# An antibody Fv against ribosomal protein L30

The target was the bacterial 50S ribosomal protein L30: MAKKKEAVKKIKITQIRSLIGRPEPQRRTIKALGLHRINHSVEHNATPQILGMVNKVRHLVKVEEL

The starting Fv, numbered sequentially along each chain, was: VH: QVQLVQSGGGLVKPGGSLRLSCAASGFTFSDYRLSWIRQAPGKGLEWVSDISDDGDFIEYADFVKGRLTISRDNVKNSMYLHMNSLRVEDTAVYYCARTDGGDDVWGQGTLVTVSA VL: EIVMTQSPGTLSLSPGETATLSCRASQMVIIIFLAWYQQRRGQAPRLLIYGAFFRATDTPDRFRGSGSGTDFILTISRLEPEDFAVYYCQYLSVGTNTFGQGTKLEIK

Predicted complex (target, then binder):
């Protein structure tokens, strides 16, 4: 029996803080999201994996629903 | 076994101070954000504070007004809530929690009673 | 400030029935920050749903989150005795972290 999956929302993630002085795990997470500099934005599907990354660095990014 | 073990509660008079402790085991403590959440007797959950994995980003609920201070020691795998200028309305069970992502861990709760 | 309002305050049902619990935000919110928790009597809360839709680890598939904008629903199908507890929604974002006041699901 196939389970009905929850809707996957598309989100825009913008880096709003510098990575200077941040520990390596936070910097790696920002890079894994595809963010390279302050005010850079990327779009992602809001999968469990992306939500985990966003939560880890939520003080460094701004999130908007699309 | 992944767990958070709490200590440090008790009875204190208004204006008093306490330090709550939350000791972690079974996971890499320094990888996770942590929270304090409280629950007054017979009432709902109320968020108190969050602290980032490295301790550099901290948020407090508005009712805290500088009276409660969160901290963490990633060497000792412990988080603390330093409570000062306590009021009767601060009476609650205080939970420490790792509520990051889809896999949460909660302490057993620590009762703080503020009574004349 | 965002206020999360849950309804009903108390819901009385029997095992095997379906529960529908509502959580309304006072303004538009970003769904990835919406979570649901269960608290059984005398226990700490536990996470059931995060990102409005995703089941947490060990959450049975009879628990389903839905909604968008300001209106969010937790649906619990085929109620089991252990499901009679208090349920909280939470909005968790930078600058805003707040719980709803809770819905008590009690046995009829």
């Amino acid at each position: 029996m196939a389970k009905k999956k929850e809707a996957v929302k598309k989100i825009k993630i913008t880096q709003i803080r510098s990575l200077i002085g941040r520990p390596e795990p936070q910097r790696r997470t920002i890079k894994a999201l595809g963010l390279h500099r302050i005010n850079h934005s990327v779009e992602h599907n809001a999968t469990p994996q992306i939500l985990g990354m966003v939560n880890k660095v939520r003080h460094l990014v701004k999130v908007e629903e699309l | 076994q992944v767990q958070l073990v709490q200590s440090g509660g008790g009875l204190v008079k208004p204006g008093g101070s306490l330090r709550l402790s939350c000791a972690a085991s079974g996971f890499t403590f320094s990888d996770y954000r942590l929270s304090w959440i409280r629950q007054a007797p017979g009432k709902g959950l109320e968020w108190v504070s969050d602290i980032s994995d490295d301790g550099d980003f901290i948020e407090y609920a508005d009712f805290v007004k500088g009276r409660l201070t969160i901290s963490r020691d990633n060497v000792k795998n412990s988080m603390y809530l330093h409570m000062n200028s306590l009021r009767v309305e601060d009476t609650a069970v205080y939970y420490c929690a790792r509520t990051d992502g889809g896999d949460d861990v909660w302490g057993q709760g620590t009762l703080v009673t503020v009574s004349a | 400030e965002i206020v999360m309002t849950q309804s009903p305050g108390t819901l009385s049902l029997s095992p095997g029935e379906t529960a529908t619990l509502s959580c309304r935000a006072s303004q538009m919110v970003i769904i990835i920050f919406l979570a649901w928790y269960q608290q059984r009597r005398g226990q700490a809360p536990r996470l059931l749903i995060y990102g409005a839709f995703f089941r947490a680890t060990d959450t049975p598939d009879r628990f389903r989150g839905s909604g968008s904008g300001t209106d969010f629903i937790l649906t619990i199908s085929r109620l089991e005795p252990e499901d009679f507890a208090v349920y909280y929604c939470q909005y968790l974002s930078v600058g805003t972290n707040t719980f709803g006041q809770g819905t008590k699901l009690e046995i009829k």

All structures and binding outcomes here were predicted by computation rather than measured.

## 1. Heavy-chain Arg33→Lys

Let's begin in CDR-H1, where Arg33 lay against target Arg58, despite their like charges, and hydrogen-bonded to target His59. Lysine was predicted to weaken binding, so the starting design remained the parent. It kept the positive charge near Arg58 but lost both contacts, suggesting that arginine's broad, flat tip had offset the repulsion.

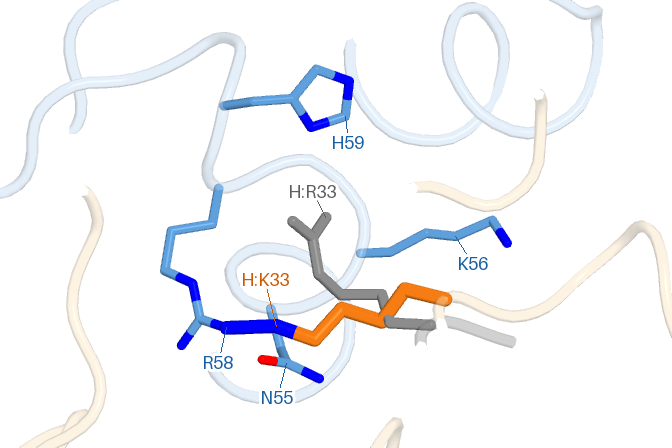
Heavy-chain Arg33→Lys, with the old side chain gray, the new one orange, and target Asn55, Lys56, Arg58 and His59 blue. Dashes in these pictures mark polar contacts in a single prediction; the text follows the consensus of the predictions, so the two can differ.

## 2. Heavy-chain Phe57→Ile / light-chain Phe54→Leu

Phe57 in CDR-H2 rested on target His59, while Phe54 in CDR-L2 covered target Thr47, Pro48 and Leu51. Predicted binding was greatly reduced, and the mutant was dropped. It could not be placed reliably on the target. Either flat ring may have offered packing that a smaller, branched side chain could not.

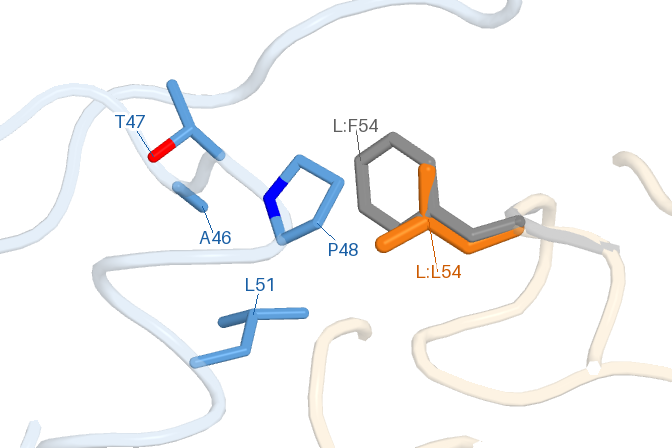
Light-chain Phe54→Leu, overlaid on the parent's pose, with target Thr47, Pro48 and Leu51.

## 3. Light-chain Phe33→Leu / Phe54→Leu

Here the same CDR-L2 mutation came with one at CDR-L1 Phe33, which touched target Val54 and Val63. This mutant was predicted to bind far worse and was discarded, again without a dependable pose. The shared loss of Phe54 was a natural suspect, but it was never tested alone.

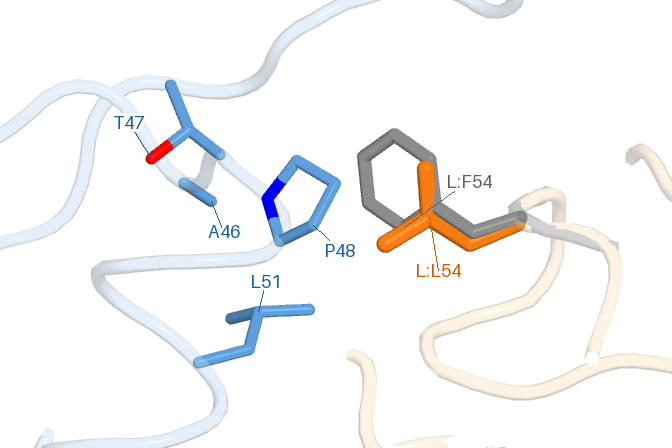
Light-chain Phe54→Leu, superimposed on the parent's pose, beside target Ala46, Thr47, Pro48 and Leu51.

## 4. Heavy-chain Asp54→Ala

In CDR-H2, Asp54 leaned on target Pro23 and hydrogen-bonded to target Gln26. Predicted binding was improved, and this mutant became the parent. Alanine still touched Pro23, and nearby heavy-chain Asp56 now contacted Pro23 and bonded to Gln26. Perhaps removing one of several clustered acids let another settle into place.

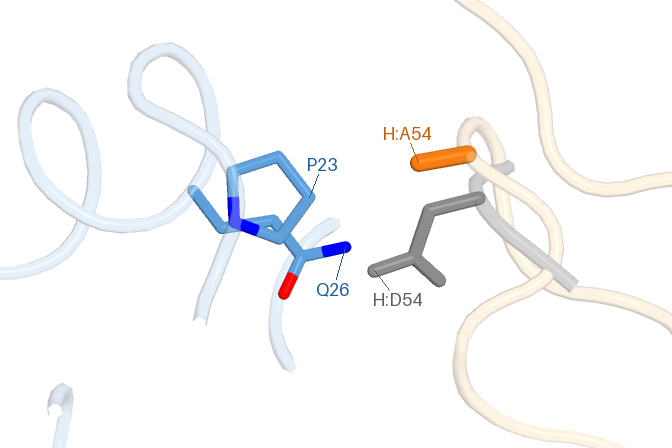
Heavy-chain Asp54→Ala with target Pro23 and Gln26.

## 5. Heavy-chain Thr99→Asn

Now to CDR-H3, where Thr99 had no lasting contact with the target. The mutation was predicted to be neutral and was not kept. Asparagine only grazed target Asn55 and Arg58, probably too lightly to matter.

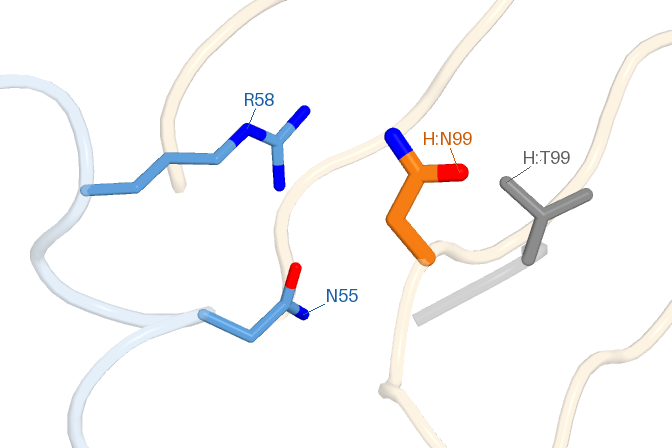
Heavy-chain Thr99→Asn with target Asn55 and Arg58.

## 6. Heavy-chain Asp50→Asn / light-chain Leu92→Tyr

Both old residues met target Arg58, Asp50 through a salt bridge from CDR-H2 and Leu92 through packing from CDR-L3. Predicted binding was unchanged, and the parent stayed. Asn50 lost the bridge, while Tyr92 hydrogen-bonded to the Arg58 backbone. A gain may have balanced a loss, or neither mattered much.

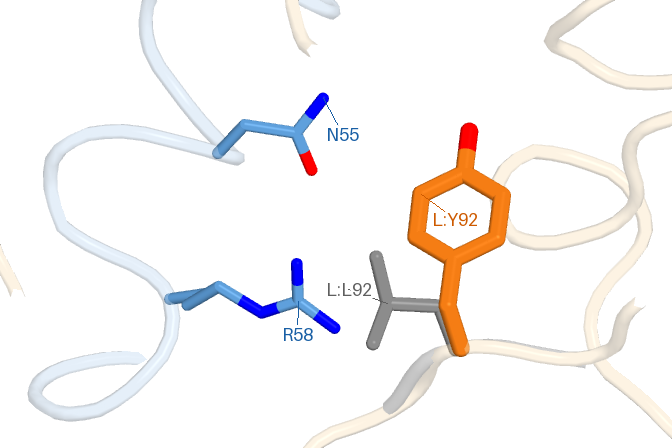
Light-chain Leu92→Tyr with target Asn55 and Arg58.

## 7. Heavy-chain Ser52→Leu

Ser52 in CDR-H2 just brushed target Gln26 and His59. Leucine was predicted to be deleterious and was left behind. Notice that it did gain packing against His59, so the contacts alone did not explain the result. A bulky hydrocarbon may have crowded this polar patch.

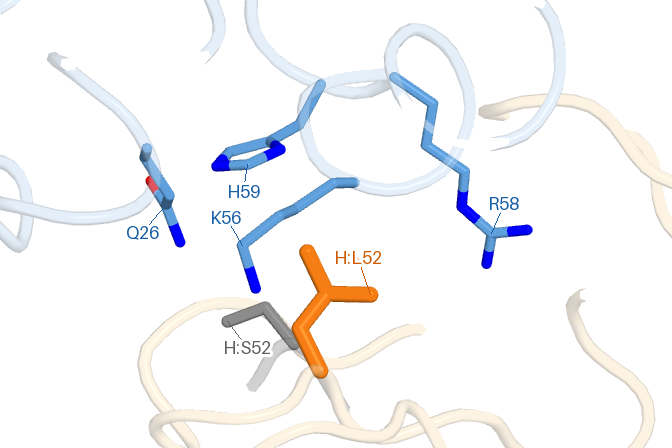
Heavy-chain Ser52→Leu among target Gln26, Lys56, Arg58 and His59.

## 8. Light-chain Ile31→Val

Ile31 in CDR-L1 lay against target Lys9 and Glu65, with a backbone hydrogen bond to the latter. Valine left predicted binding unchanged and was not adopted. Packing on Glu65 disappeared, as did light-chain Ile32's contact with target Val63. The Lys9 contact and backbone bond survived, and apparently sufficed.

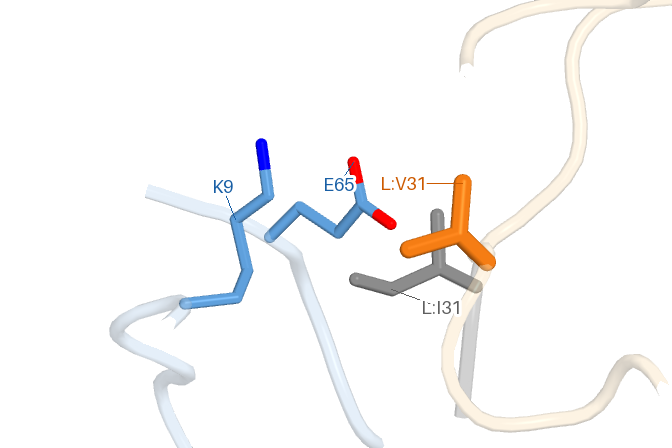
Light-chain Ile31→Val with target Lys9 and Glu65.

## 9. Heavy-chain Asp56→Arg / light-chain Leu92→Met

Asp56 in CDR-H2 formed a salt bridge with target Arg22, besides contacting Pro23 and Gln26. Leu92 touched target Arg58. The pair was predicted to weaken binding sharply and was dropped. No trustworthy pose emerged. Placing a positive charge opposite Arg22 was a plausible cause, although methionine's share could not be separated.

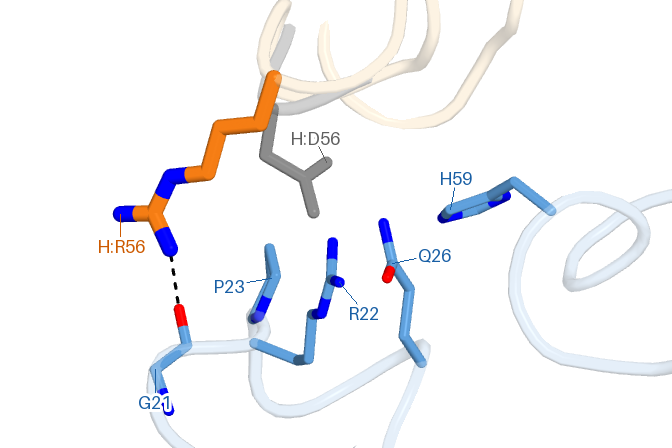
Heavy-chain Asp56→Arg with target Arg22, Pro23, Gln26 and His59.

## 10. Heavy-chain Arg33→Trp / light-chain Phe54→Tyr

In this parent, Arg33 sat against target Arg58 and hydrogen-bonded to the backbone of target Asn55. Phe54 still covered target Thr47, Pro48 and Leu51. The mutant was predicted to bind better and became the parent.

Trp33 packed against target Arg58 and His59 and bonded to the Lys56 backbone. Tyr54 kept the ring's contacts and added a hydrogen bond to the backbone of target Ala46. Elsewhere, heavy-chain Asp56 gained a bond to His59 and left Pro23, while light-chain Ile32 and Leu92 lost target Val63 and Arg58, respectively. Relief of charge repulsion and the added hydroxyl could both have helped, but neither mutation was isolated.

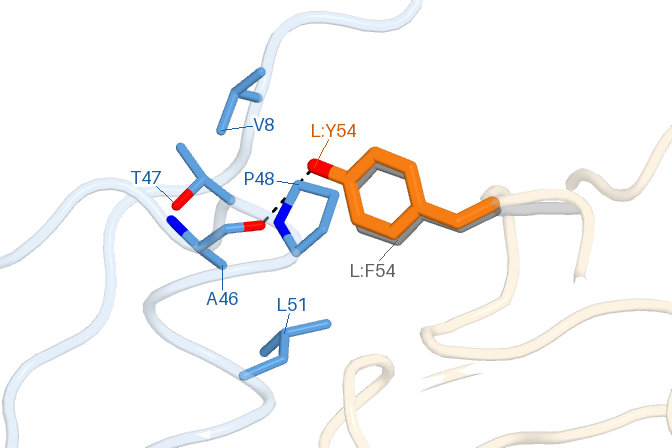
Light-chain Phe54→Tyr with target Ala46, Thr47, Pro48 and Leu51.

## 11. Heavy-chain Thr99→Asn / light-chain Ile30→Lys

Thr99 still lacked a stable contact, while CDR-L1 Ile30 rested on target Val63 and Glu65. Predicted binding was unchanged, and neither mutation was kept. Asn99 skimmed target Asn55. Lys30 preserved the packing, presumably through its hydrocarbon stem, but formed no salt bridge with Glu65. Nearby, light-chain Ile32 gained Val63 packing and a backbone bond to Glu65, while Ile31 lost its packing on Glu65.

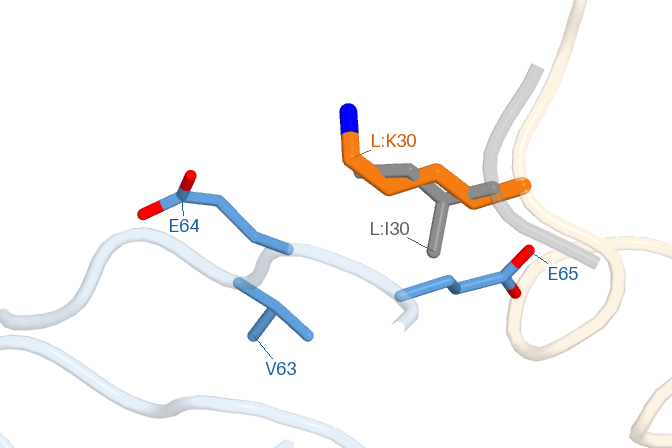
Light-chain Ile30→Lys with target Val63, Glu64 and Glu65.

## 12. Heavy-chain Thr99→Asn

The mutation at Thr99, which had no steady target partner, then recurred alone. Again it was predicted to be neutral, and the parent stood. Asparagine brushed target Asn55 and Arg58, and light-chain Leu92 regained Arg58, seemingly to little effect.

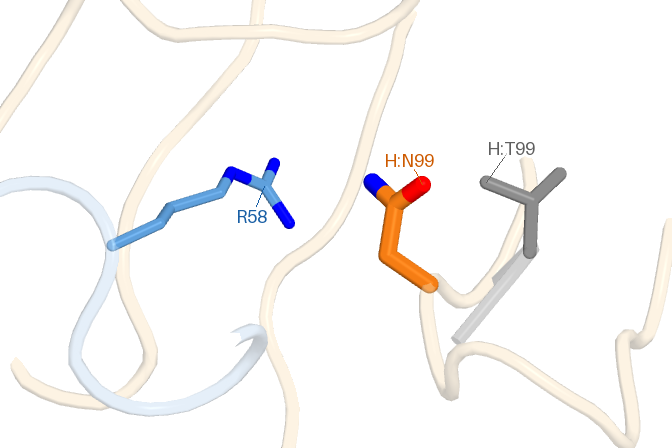
Heavy-chain Thr99→Asn with target Arg58.

## 13. Heavy-chain Gly101→Thr

Further along CDR-H3, Gly101 scarcely reached target Asn55. The mutant was predicted to bind about as well as the parent and was set aside. Threonine did pack against Asn55, so there seemed to be room for a small side chain but little reward.

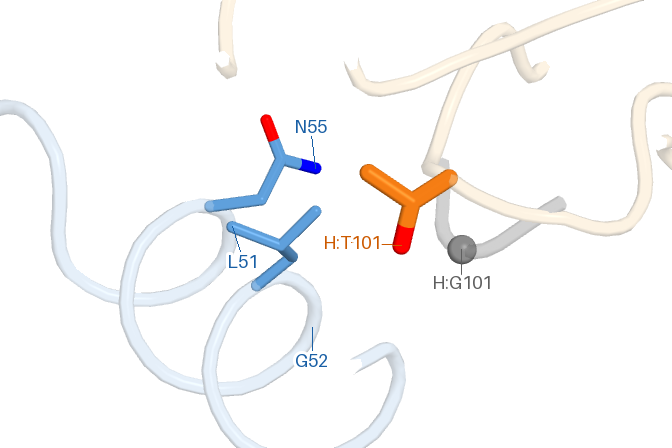
Heavy-chain Gly101→Thr with target Leu51, Gly52 and Asn55.

## 14. Light-chain Ile32→Val

Back in CDR-L1, Ile32 sat on the target's hydrophobic Ile11 and Leu51. Shortening it was predicted to be neutral, and isoleucine stayed. Valine reached the same residues, suggesting that the extra carbon was dispensable.

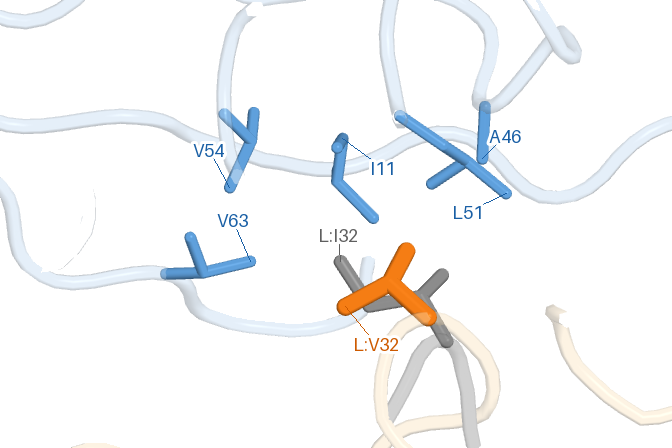
Light-chain Ile32→Val with target Ile11, Leu51, Val54 and Val63.

## 15. Light-chain Phe33→Trp

Next door, Phe33 touched target Val63. With tryptophan, predicted binding was unchanged, so the parent remained. The larger ring met target Val54 and Arg58 instead, and light-chain Ile32 traded target Ile11 for Val63. This looked like an even exchange of packing.

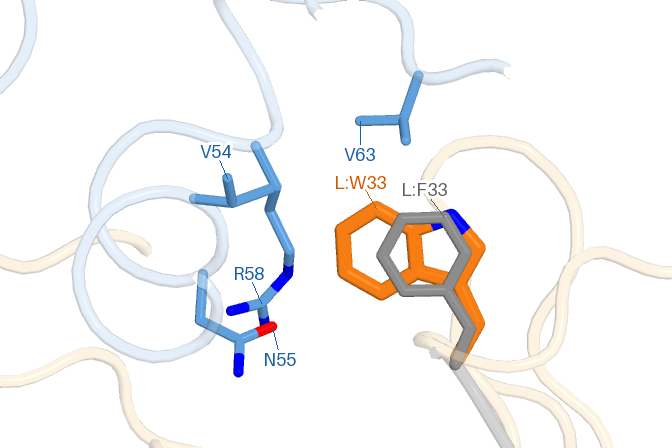
Light-chain Phe33→Trp with target Val54, Asn55, Arg58 and Val63.

## 16. Light-chain Ile31→Val

Ile31 still contacted target Lys9 and Glu65 and made its backbone bond to Glu65. On this parent too, valine was predicted to be neutral and was not retained. All those interactions persisted, so the shorter side chain apparently did the same job.

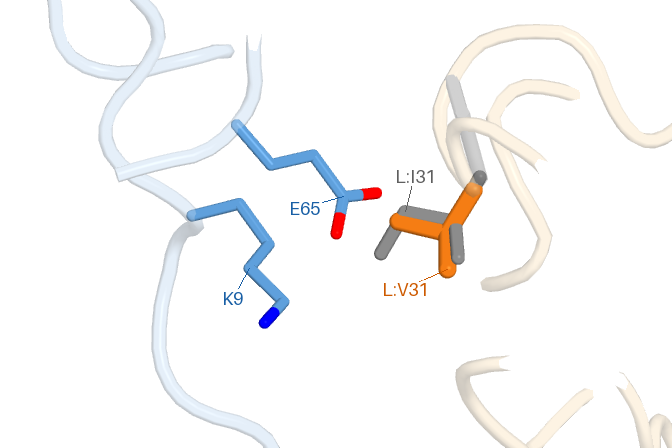
Light-chain Ile31→Val beside target Lys9 and Glu65.

## 17. Light-chain Ile30→Leu

Ile30 lay along the target strand bearing Val63 and Glu65. Its isomer left predicted binding unchanged and was not carried forward. Leucine held the same contacts, and light-chain Ile32 added Val63 packing and a backbone bond to Glu65. As with lysine, exact shape seemed unimportant here.

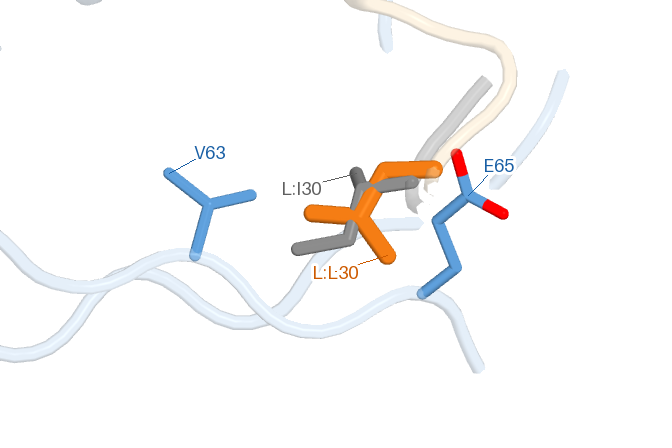
Light-chain Ile30→Leu with target Val63 and Glu65.

## 18. Heavy-chain Leu34→Met

Leu34 in CDR-H1 made no persistent contact with the target. Methionine was predicted to be neutral and was not kept. It did not engage the target either, which probably explained the result.

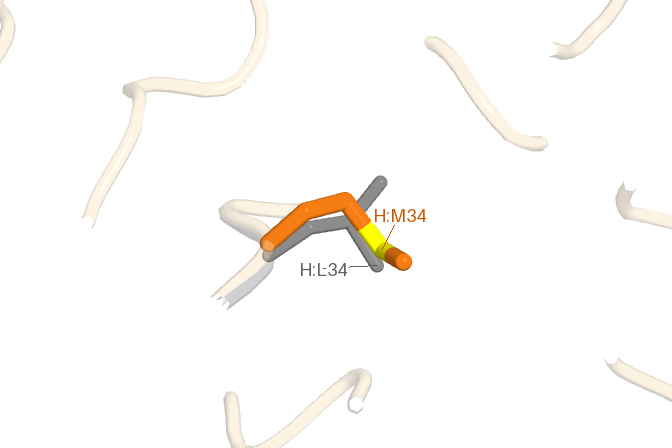
Heavy-chain Leu34→Met, with no target residue near enough to draw.

## What the predictions favored

The best design overall was mutant 10, carrying heavy-chain Arg33→Trp / Asp54→Ala and light-chain Phe54→Tyr. Its interface was modelled with confidence, and it was predicted to bind far better than the start.

Its sequence was: VH: QVQLVQSGGGLVKPGGSLRLSCAASGFTFSDYWLSWIRQAPGKGLEWVSDISDAGDFIEYADFVKGRLTISRDNVKNSMYLHMNSLRVEDTAVYYCARTDGGDDVWGQGTLVTVSA VL: EIVMTQSPGTLSLSPGETATLSCRASQMVIIIFLAWYQQRRGQAPRLLIYGAFYRATDTPDRFRGSGSGTDFILTISRLEPEDFAVYYCQYLSVGTNTFGQGTKLEIK

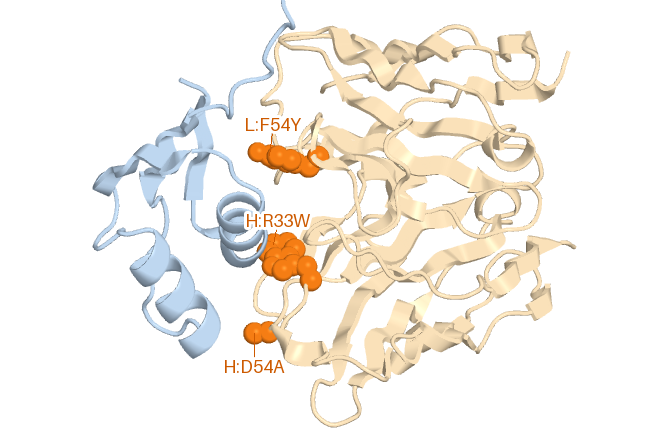
The final complex, with the target pale blue, the binder pale orange and side chains differing from the start as orange spheres.

So what did this target want? On the heavy chain, the predictions favored acids facing the target's basic residues: Asp50 at Arg58, Asp53 at Lys56 and Asp56 at Arg22, though Asp50 was replaceable in one double mutant. More acid was not always helpful, since alanine was preferred at position 54, beside target Pro23. Uncharged rings completed this side, with Trp33 against target Arg58 and His59, and Phe57 against His59.

On the light chain, the predictions favored a largely hydrophobic surface. Tyr54 covered target Thr47, Pro48 and Leu51 while bonding to the Ala46 backbone. Ile30, Ile31, Ile32 and Phe33 spread over target Lys9, Ile11, Leu51, Val63 and Glu65, and accepted similar side chains without predicted gain.

The predictions argued against lysine at heavy-chain 33 and a bulky leucine at heavy-chain 52. From double mutants only, they also argued against reversing the charge at heavy-chain 56 and against swapping interface rings for smaller aliphatic side chains. An added contact was not, by itself, enough to improve predicted binding.